Redesigning a minibinder for a Paenibacillus IrrE-like protein

The target was an IrrE N-terminal-like domain-containing protein from Paenibacillus.

Target sequence: MDIKRRTRNLYTKYGTSCPFQLAKMFHITVLILDLPGGIKGYCQRVFRRKFIVINRNAPEDEQRFICAHELGHTLLHRGMNHYFITRETYFAVGRYENQANEFAVKLLTCAEPMEHGEPLEWYLRRCGIPPEMDKFYF

Starting minibinder: DAKEIIKEIGKAMLKEVFKDAGLEDAADRVLDIIFKVSSGSTNFTELFEYFQKAVEKFDNKFDKYYEEKDDSDNPEEIFAAFAKEQ

Predicted complex (target, then binder):
Amino acid sequence: MDIKRRTRNLYTKYGTSCPFQLAKMFHITVLILDLPGGIKGYCQRVFRRKFIVINRNAPEDEQRFICAHELGHTLLHRGMNHYFITRETYFAVGRYENQANEFAVKLLTCAEPMEHGEPLEWYLRRCGIPPEMDKFYF
Amino acid sequence: DAKEIIKEIGKAMLKEVFKDAGLEDAADRVLDIIFKVSSGSTNFTELFEYFQKAVEKFDNKFDKYYEEKDDSDNPEEIFAAFAKEQ
Repeated sequence: MDIKRRTRNLYTKYGTSCPFQLAKMFHITVLILDLPGGIKGYCQRVFRRKFIVINRNAPEDEQRFICAHELGHTLLHRGMNHYFITRETYFAVGRYENQANEFAVKLLTCAEPMEHGEPLEWYLRRCGIPPEMDKFYF
Repeated sequence: DAKEIIKEIGKAMLKEVFKDAGLEDAADRVLDIIFKVSSGSTNFTELFEYFQKAVEKFDNKFDKYYEEKDDSDNPEEIFAAFAKEQ
């Protein structure tokens, strides 16, 4: 699966890398709600409607990353009738989580390239990407 | 209370499902059916994961019910009938 190409194609086709705007274009309802501190977000289908739920207690930049991560699940893992929770998971679920993390990082870096000489850490920060996600940039 | 928090999350999602149809009472009924299955857990995370699996199972039952209906029926009426039968 070529996640870099798919995120670039989304950006080119829809003219945005904003996961909230993309979710709206794909008819995915985003809810920002209080969740227990260990749950950052999840996606779920309820009666043929797709939802992304984001923890209100997360900082705004993290909320955007969580939205991009969950959007990745909805677009890359179609045909799977189960939910995904952004938490610790087993290896098999870890593959899907890695794909969703890569999707989020690659989507959020579509609009603006790294500047010449810019440290990766600084670039990811201004793109709203948690520092522990740097391995998904490459 | 953990159960109450989880119910509010489910209600928010079901209200979005039903908002165009004006069937908020059906949303409450569906939540009551889903929560009749007790997990016995007091741990919020375990109860929440149990709840999400229960929603998935209920949603799959609805998909099967929906596919068995005549395509001339109003989807909102199909859903209301499904909820009443549960």

Every structure and outcome here was a computational prediction, and none was measured in a lab.

1. V17E/F58L/F82H weakened predicted affinity, so the starting binder remained the working design. On helix 1, V17 had nestled against the target's V46, F47, R49 and F51. Glutamate formed a salt bridge with that arginine but left V46 and F51, and the pose shifted. Charge may suit this greasy patch poorly. Binder L58 still met target F47, while position 82 made no lasting contact.

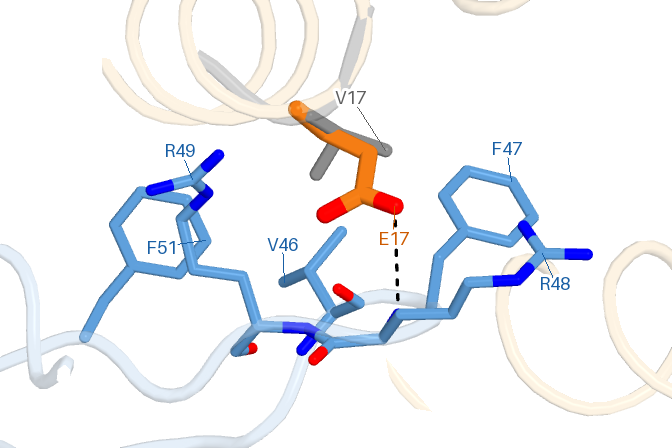
V17E beside target V46, F47, R49 and F51, with the old side chain gray, the new one orange and target residues blue. Dashes in these pictures mark polar contacts in a single prediction; the text follows the consensus of the predictions, so the two can differ.

2. M13L/E16L/V17W in the binder weakened modelled binding and was dropped. Both leucines reached target L31, but L16 lost contact with target T29 and F51 and a backbone hydrogen bond to R49. Tryptophan touched only target R49, suggesting it was too bulky for valine's place.

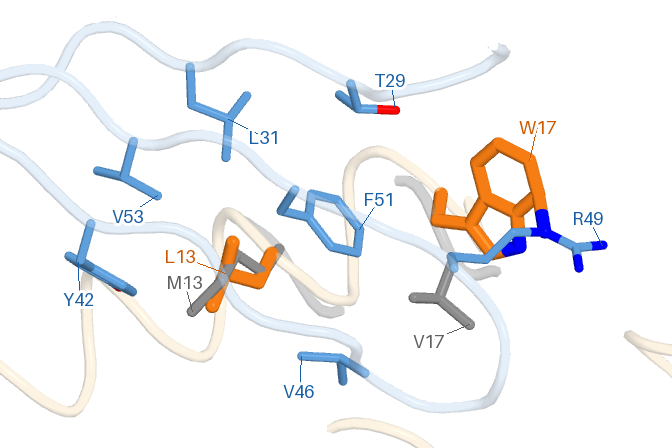
M13L and V17W near target L31, V46, R49 and F51.

3. With I6L/F44L/D59N, predicted binding went up, and this became the working design. L6 gained contact with the target's loop at P36, while L44 covered both P36 and G37. On helix 3, N59 traded a salt bridge with target R45 for a hydrogen bond to its backbone, keeping another to the backbone of F47. Either the loop packing or the amide's bonding could have helped.

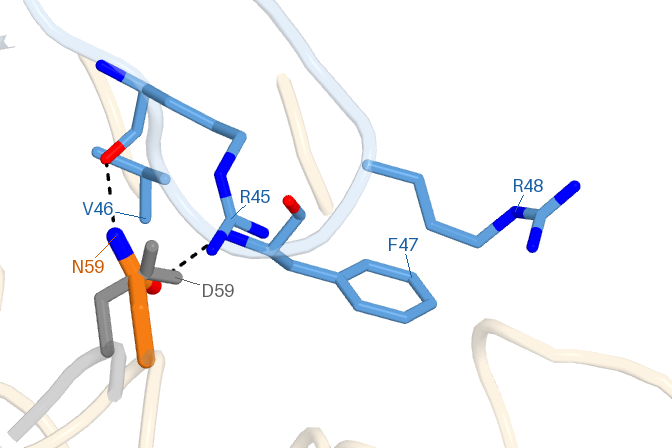
D59N alongside target R45, V46, F47 and R48.

4. P75S left predicted affinity about the same and was not kept. Serine gave up the helix 4 proline's contact with target F47, which apparently contributed little.

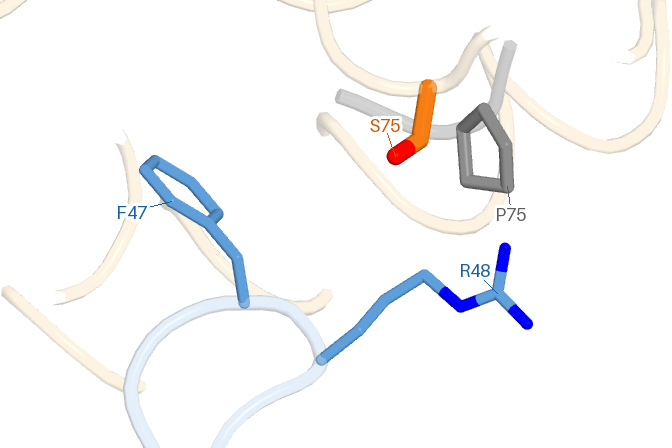
P75S with target F47 and R48.

5. Putting A2L/E16D into the binder greatly weakened modelled binding, and the pair was discarded. Position 2 still only grazed target P36. D16 kept glutamate's partners and added a hydrogen bond to target T29, while binder I5 lost target L35. These small changes did not explain so large a drop.

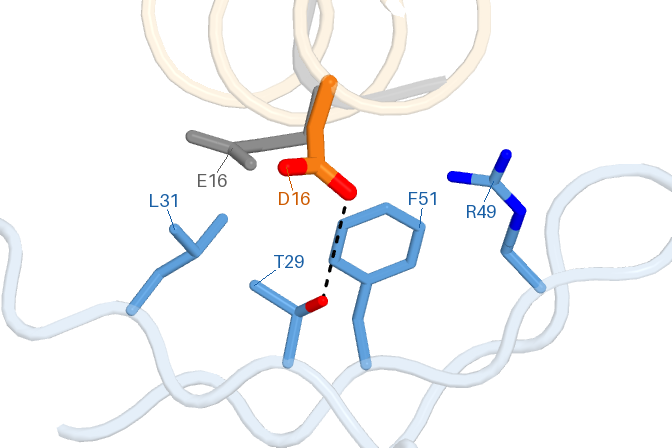
E16D near target T29, R49 and F51.

6. Predicted binding went down with L14M/E16D/V17Y, leaving the working design unchanged. M14 reached target F47, and D16 again bonded to target T29 but lost the backbone bond to R49. Y17 lay against the target's R48 and R49 and left V46, F47 and F51, another hint that large rings fitted poorly here.

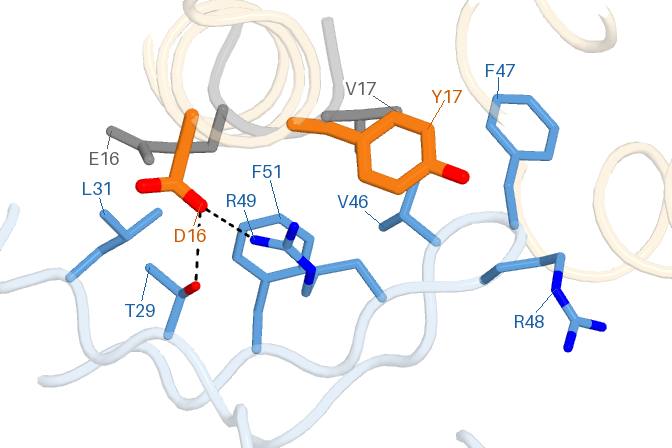
V17Y and E16D with target T29, V46, F47, R48, R49 and F51.

7. I9E/E16D/K53T sharply reduced predicted affinity and was rejected. This candidate could not be placed reliably on the target. I9 had rested against target L33 and L35, so a charge among those leucines was a plausible cause. Binder K53 had no stable partner, and earlier candidates with D16 had still docked.

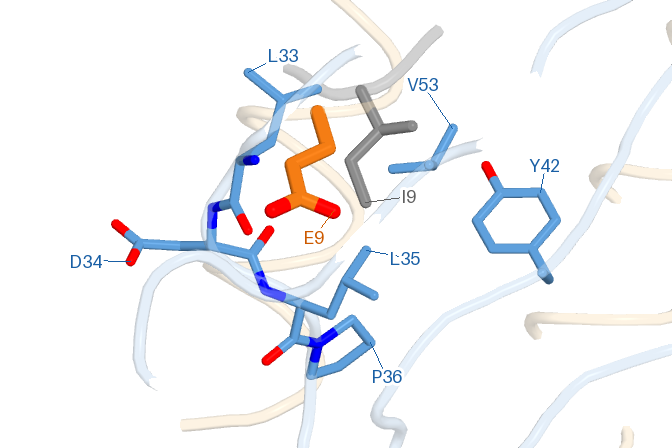
I9E laid onto the earlier design's pose, near target L33, L35, Y42 and V53.

8. I9V/A12E/E56R in the binder left modelled binding roughly unchanged and was set aside. V9 kept target L33 and exchanged L35 for V53, remaining in hydrophobic company. E12 leaned on target L33, while R56 only brushed target H82 and Y83.

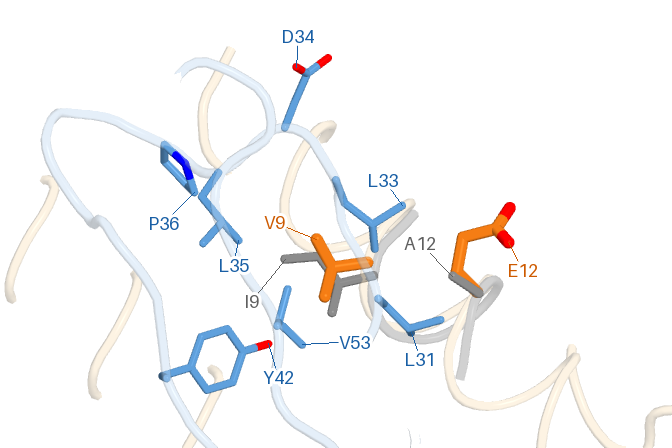
I9V and A12E near target L31, L33, L35 and V53.

9. With I9V/T45N/D71E, predicted binding rose, and all three replacements were carried forward. V9 now met L33, Y42 and V53 on the target's strands, and binder A2 and I5 gained target P36 and D34, respectively. Neither N45 nor E71 held a contact. Valine could not take sole credit, since it had also appeared in the previous, neutral candidate.

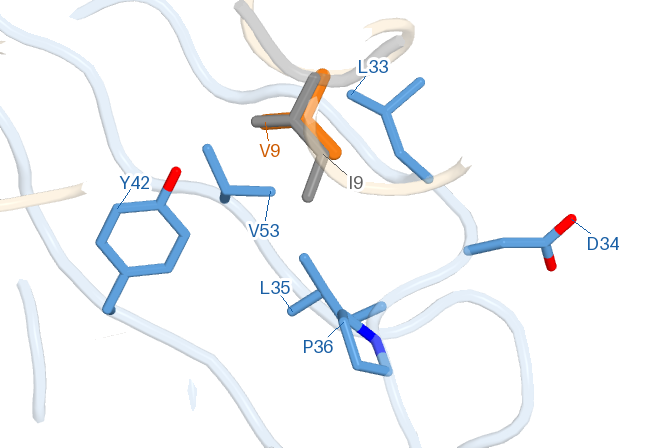
I9V among target L33, L35, Y42 and V53.

10. F48W/F62D/Y66Q lowered predicted affinity and was not adopted. W48 added target P36 and Y83 to its partners, while D62 formed a salt bridge and Q66 a hydrogen bond with target R48. However, binder A2, V9 and M13 lost target P36, V53 and Q44, respectively. The new interactions may have come at the expense of helix 1's fit.

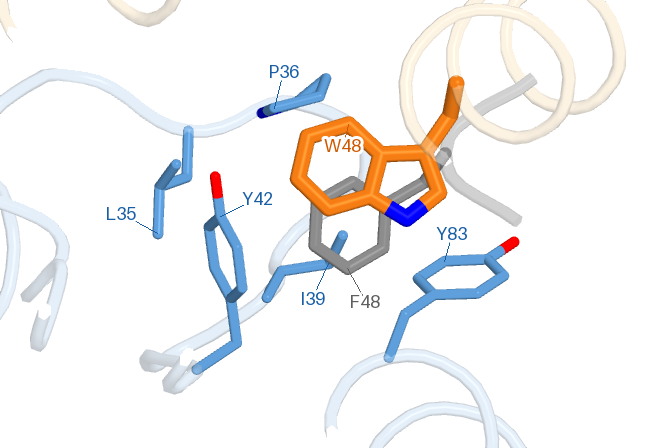
F48W beside target P36, I39, Y42 and Y83.

11. A12M/L14K/F79W in the binder severely weakened modelled binding and was discarded. No dependable pose emerged. A12 had touched target L33, and both L14 and F79 had touched target F47. Charge beside that ring, or crowding from the larger side chains, might have been responsible.

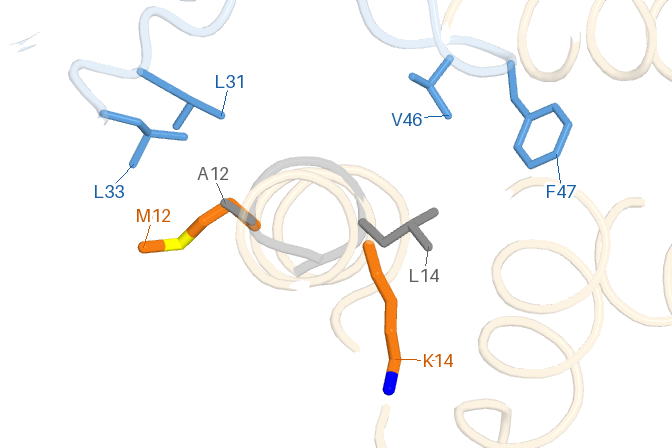
A12M and L14K with target L31, L33, V46 and F47.

12. Predicted binding stayed about level with E49M, so the working design stood. Methionine only skimmed target Y83, where glutamate had rested, and binder L44 lost target G37. Neither contact seemed decisive.

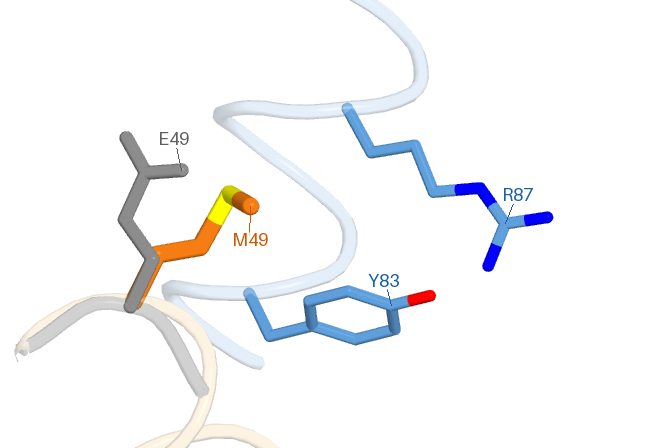
E49M near target Y83 and R87.

13. N59E weakened predicted affinity and was dropped. Asparagine had hydrogen-bonded to the target backbone at both R45 and F47, whereas glutamate kept only the F47 bond. Binder M13 and V55 also lost target Q44. This lone replacement suggested that the site preferred a short amide, which can both donate and accept hydrogen bonds, to a longer carboxylate that only accepts them.

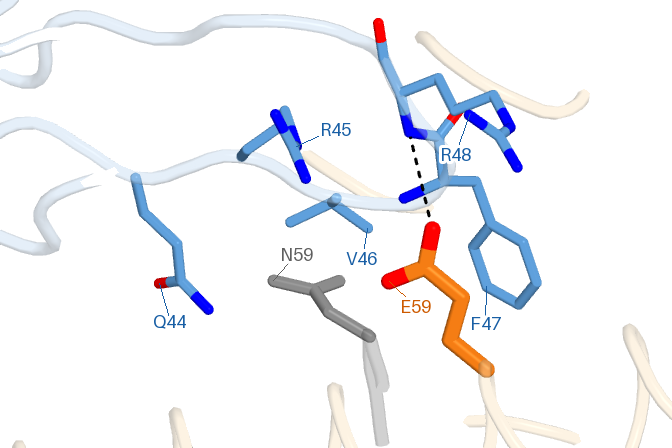
N59E alongside target Q44, R45, V46 and F47.

14. A binder carrying E16D/V30R/K53Y showed weaker modelled binding and was not kept. The shorter D16 retained only target F51, losing T29 and the backbone bond to R49. R30 found no lasting partner, and binder L14 lost target F47. A new contact between Y53 and target Y83 apparently did not compensate.

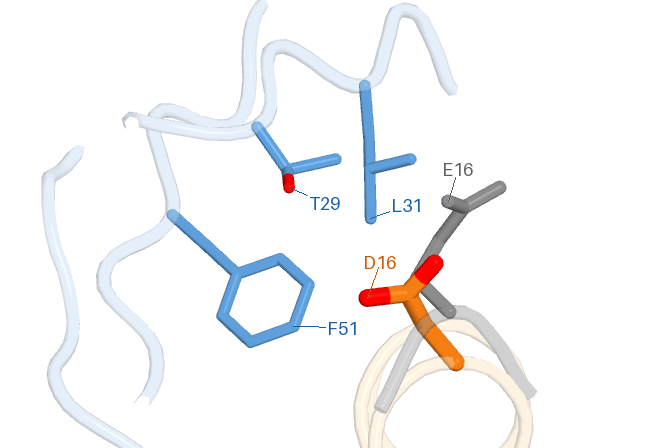
E16D with target T29, L31 and F51.

15. With M13I/E49W/E56L, predicted binding fell, and the working design stayed. I13 kept target V46 and F51 but lost Q44, perhaps because it lacked methionine's flexible reach. W49 left target Y83, although L56 picked up that residue and neighboring F84.

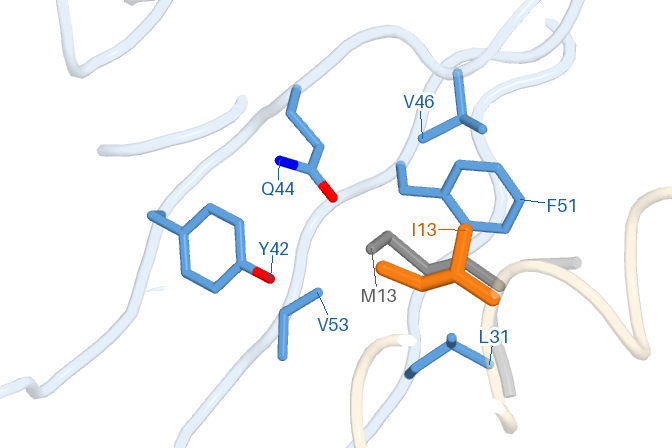
M13I among target Q44, V46 and F51.

16. V17A/Q52R improved predicted affinity and entered the working design. A17 touched only target V46, and R52 exchanged glutamine's packing against target Y42 and Y83 for a backbone hydrogen bond to Q44. Binder D20 gained a salt bridge with target R49, while F79 and F82 on helix 4 reached target R48 and F47, respectively. The smaller alanine may have let the binder settle around this loop, though neither replacement was tested alone.

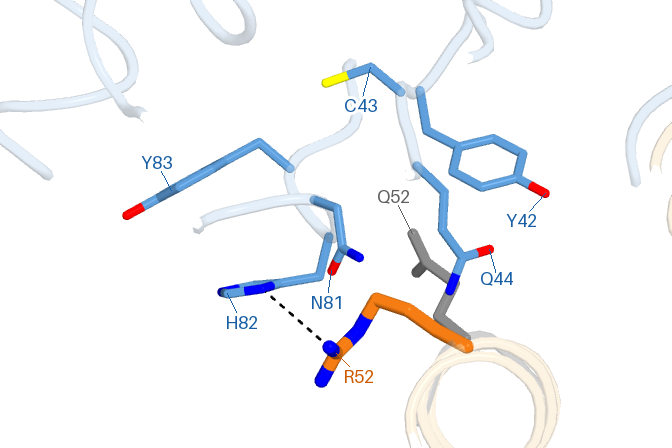
Q52R near target Y42, Q44 and Y83.

17. A17E/N59H/E76Q in the binder greatly weakened modelled binding and was rejected. E17 left target V46 for F47 and R49, and H59 kept only one of asparagine's two bonds to the target backbone. Q76 lost a salt bridge with target R48, and those from binder E16 to target R49 and binder D63 to target R45 also vanished. The losses probably added up.

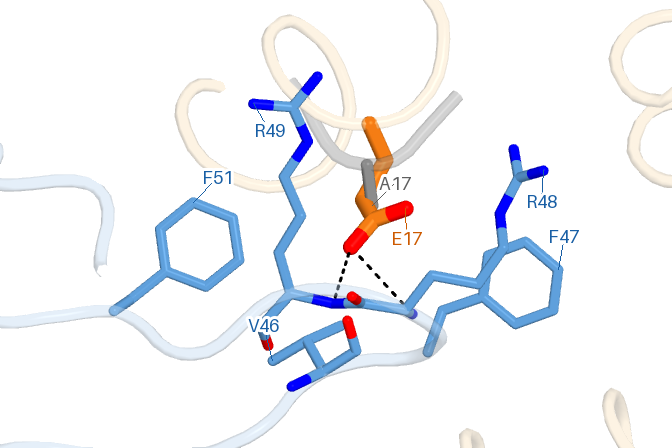
A17E beside target V46, F47, R49 and F51.

18. Predicted binding went up with V55I, which was kept. On helix 3, isoleucine preserved valine's contact with target Q44 and also reached V46. Its extra carbon probably filled a small gap over the target's strand.

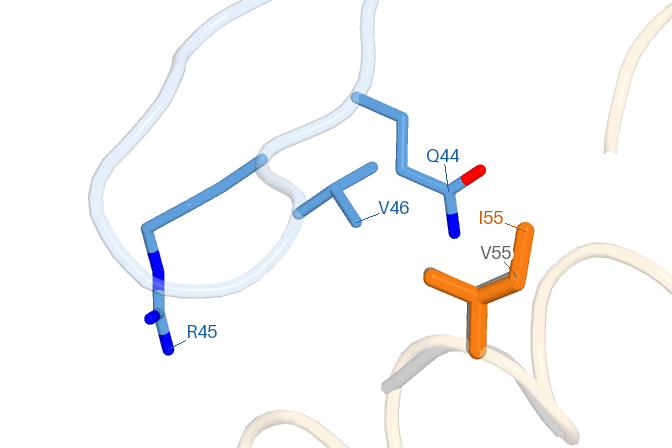
V55I against target Q44, R45 and V46.

The best design combined I6L/I9V/V17A/F44L/T45N/Q52R/V55I/D59N/D71E. Its interface was confidently modelled, and it was predicted to bind far better than the starting binder.

Final sequence: DAKEILKEVGKAMLKEAFKDAGLEDAADRVLDIIFKVSSGSTNLNELFEYFRKAIEKFNNKFDKYYEEKDESDNPEEIFAAFAKEQ

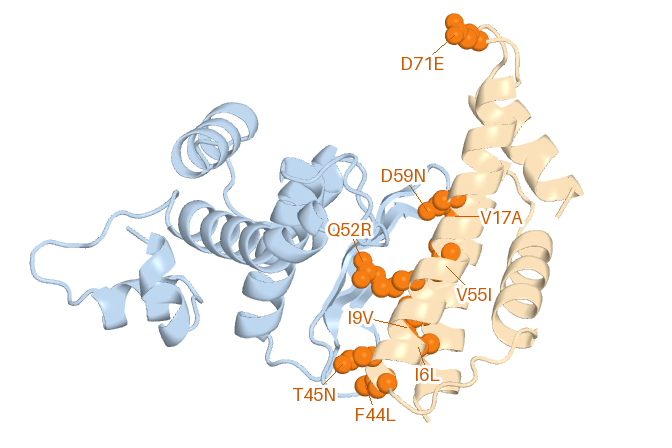
The final complex, with the target pale blue, the binder pale orange and side chains that differ from the start as orange spheres.

Against this target, the predictions favored a largely hydrophobic face built from binder helices 1 and 3. V9 sat against target L33, Y42 and V53, M13 against target V46 and F51, and F48 against target I39 and Y42. Leucines at binder positions 6 and 44 met target P36, while phenylalanines at 18, 58, 62, 79 and 82 surrounded target F47.

The clearest preferences, each supported by a single replacement, were isoleucine over valine at binder position 55 and asparagine over glutamate at 59, facing the target backbone. Combined replacements pointed more tentatively to a small nonpolar residue at 17, arginine at 52 and glutamate at 16. Binder E16 and D63 supplied salt bridges to target R49 and R45.

The predictions disfavored candidates with charge at binder positions 9, 14 or 17, large rings at 17, or aspartate at 16, although each came with other replacements. They also gave little reason to add salt bridges at the cost of helix 1's packing against the target.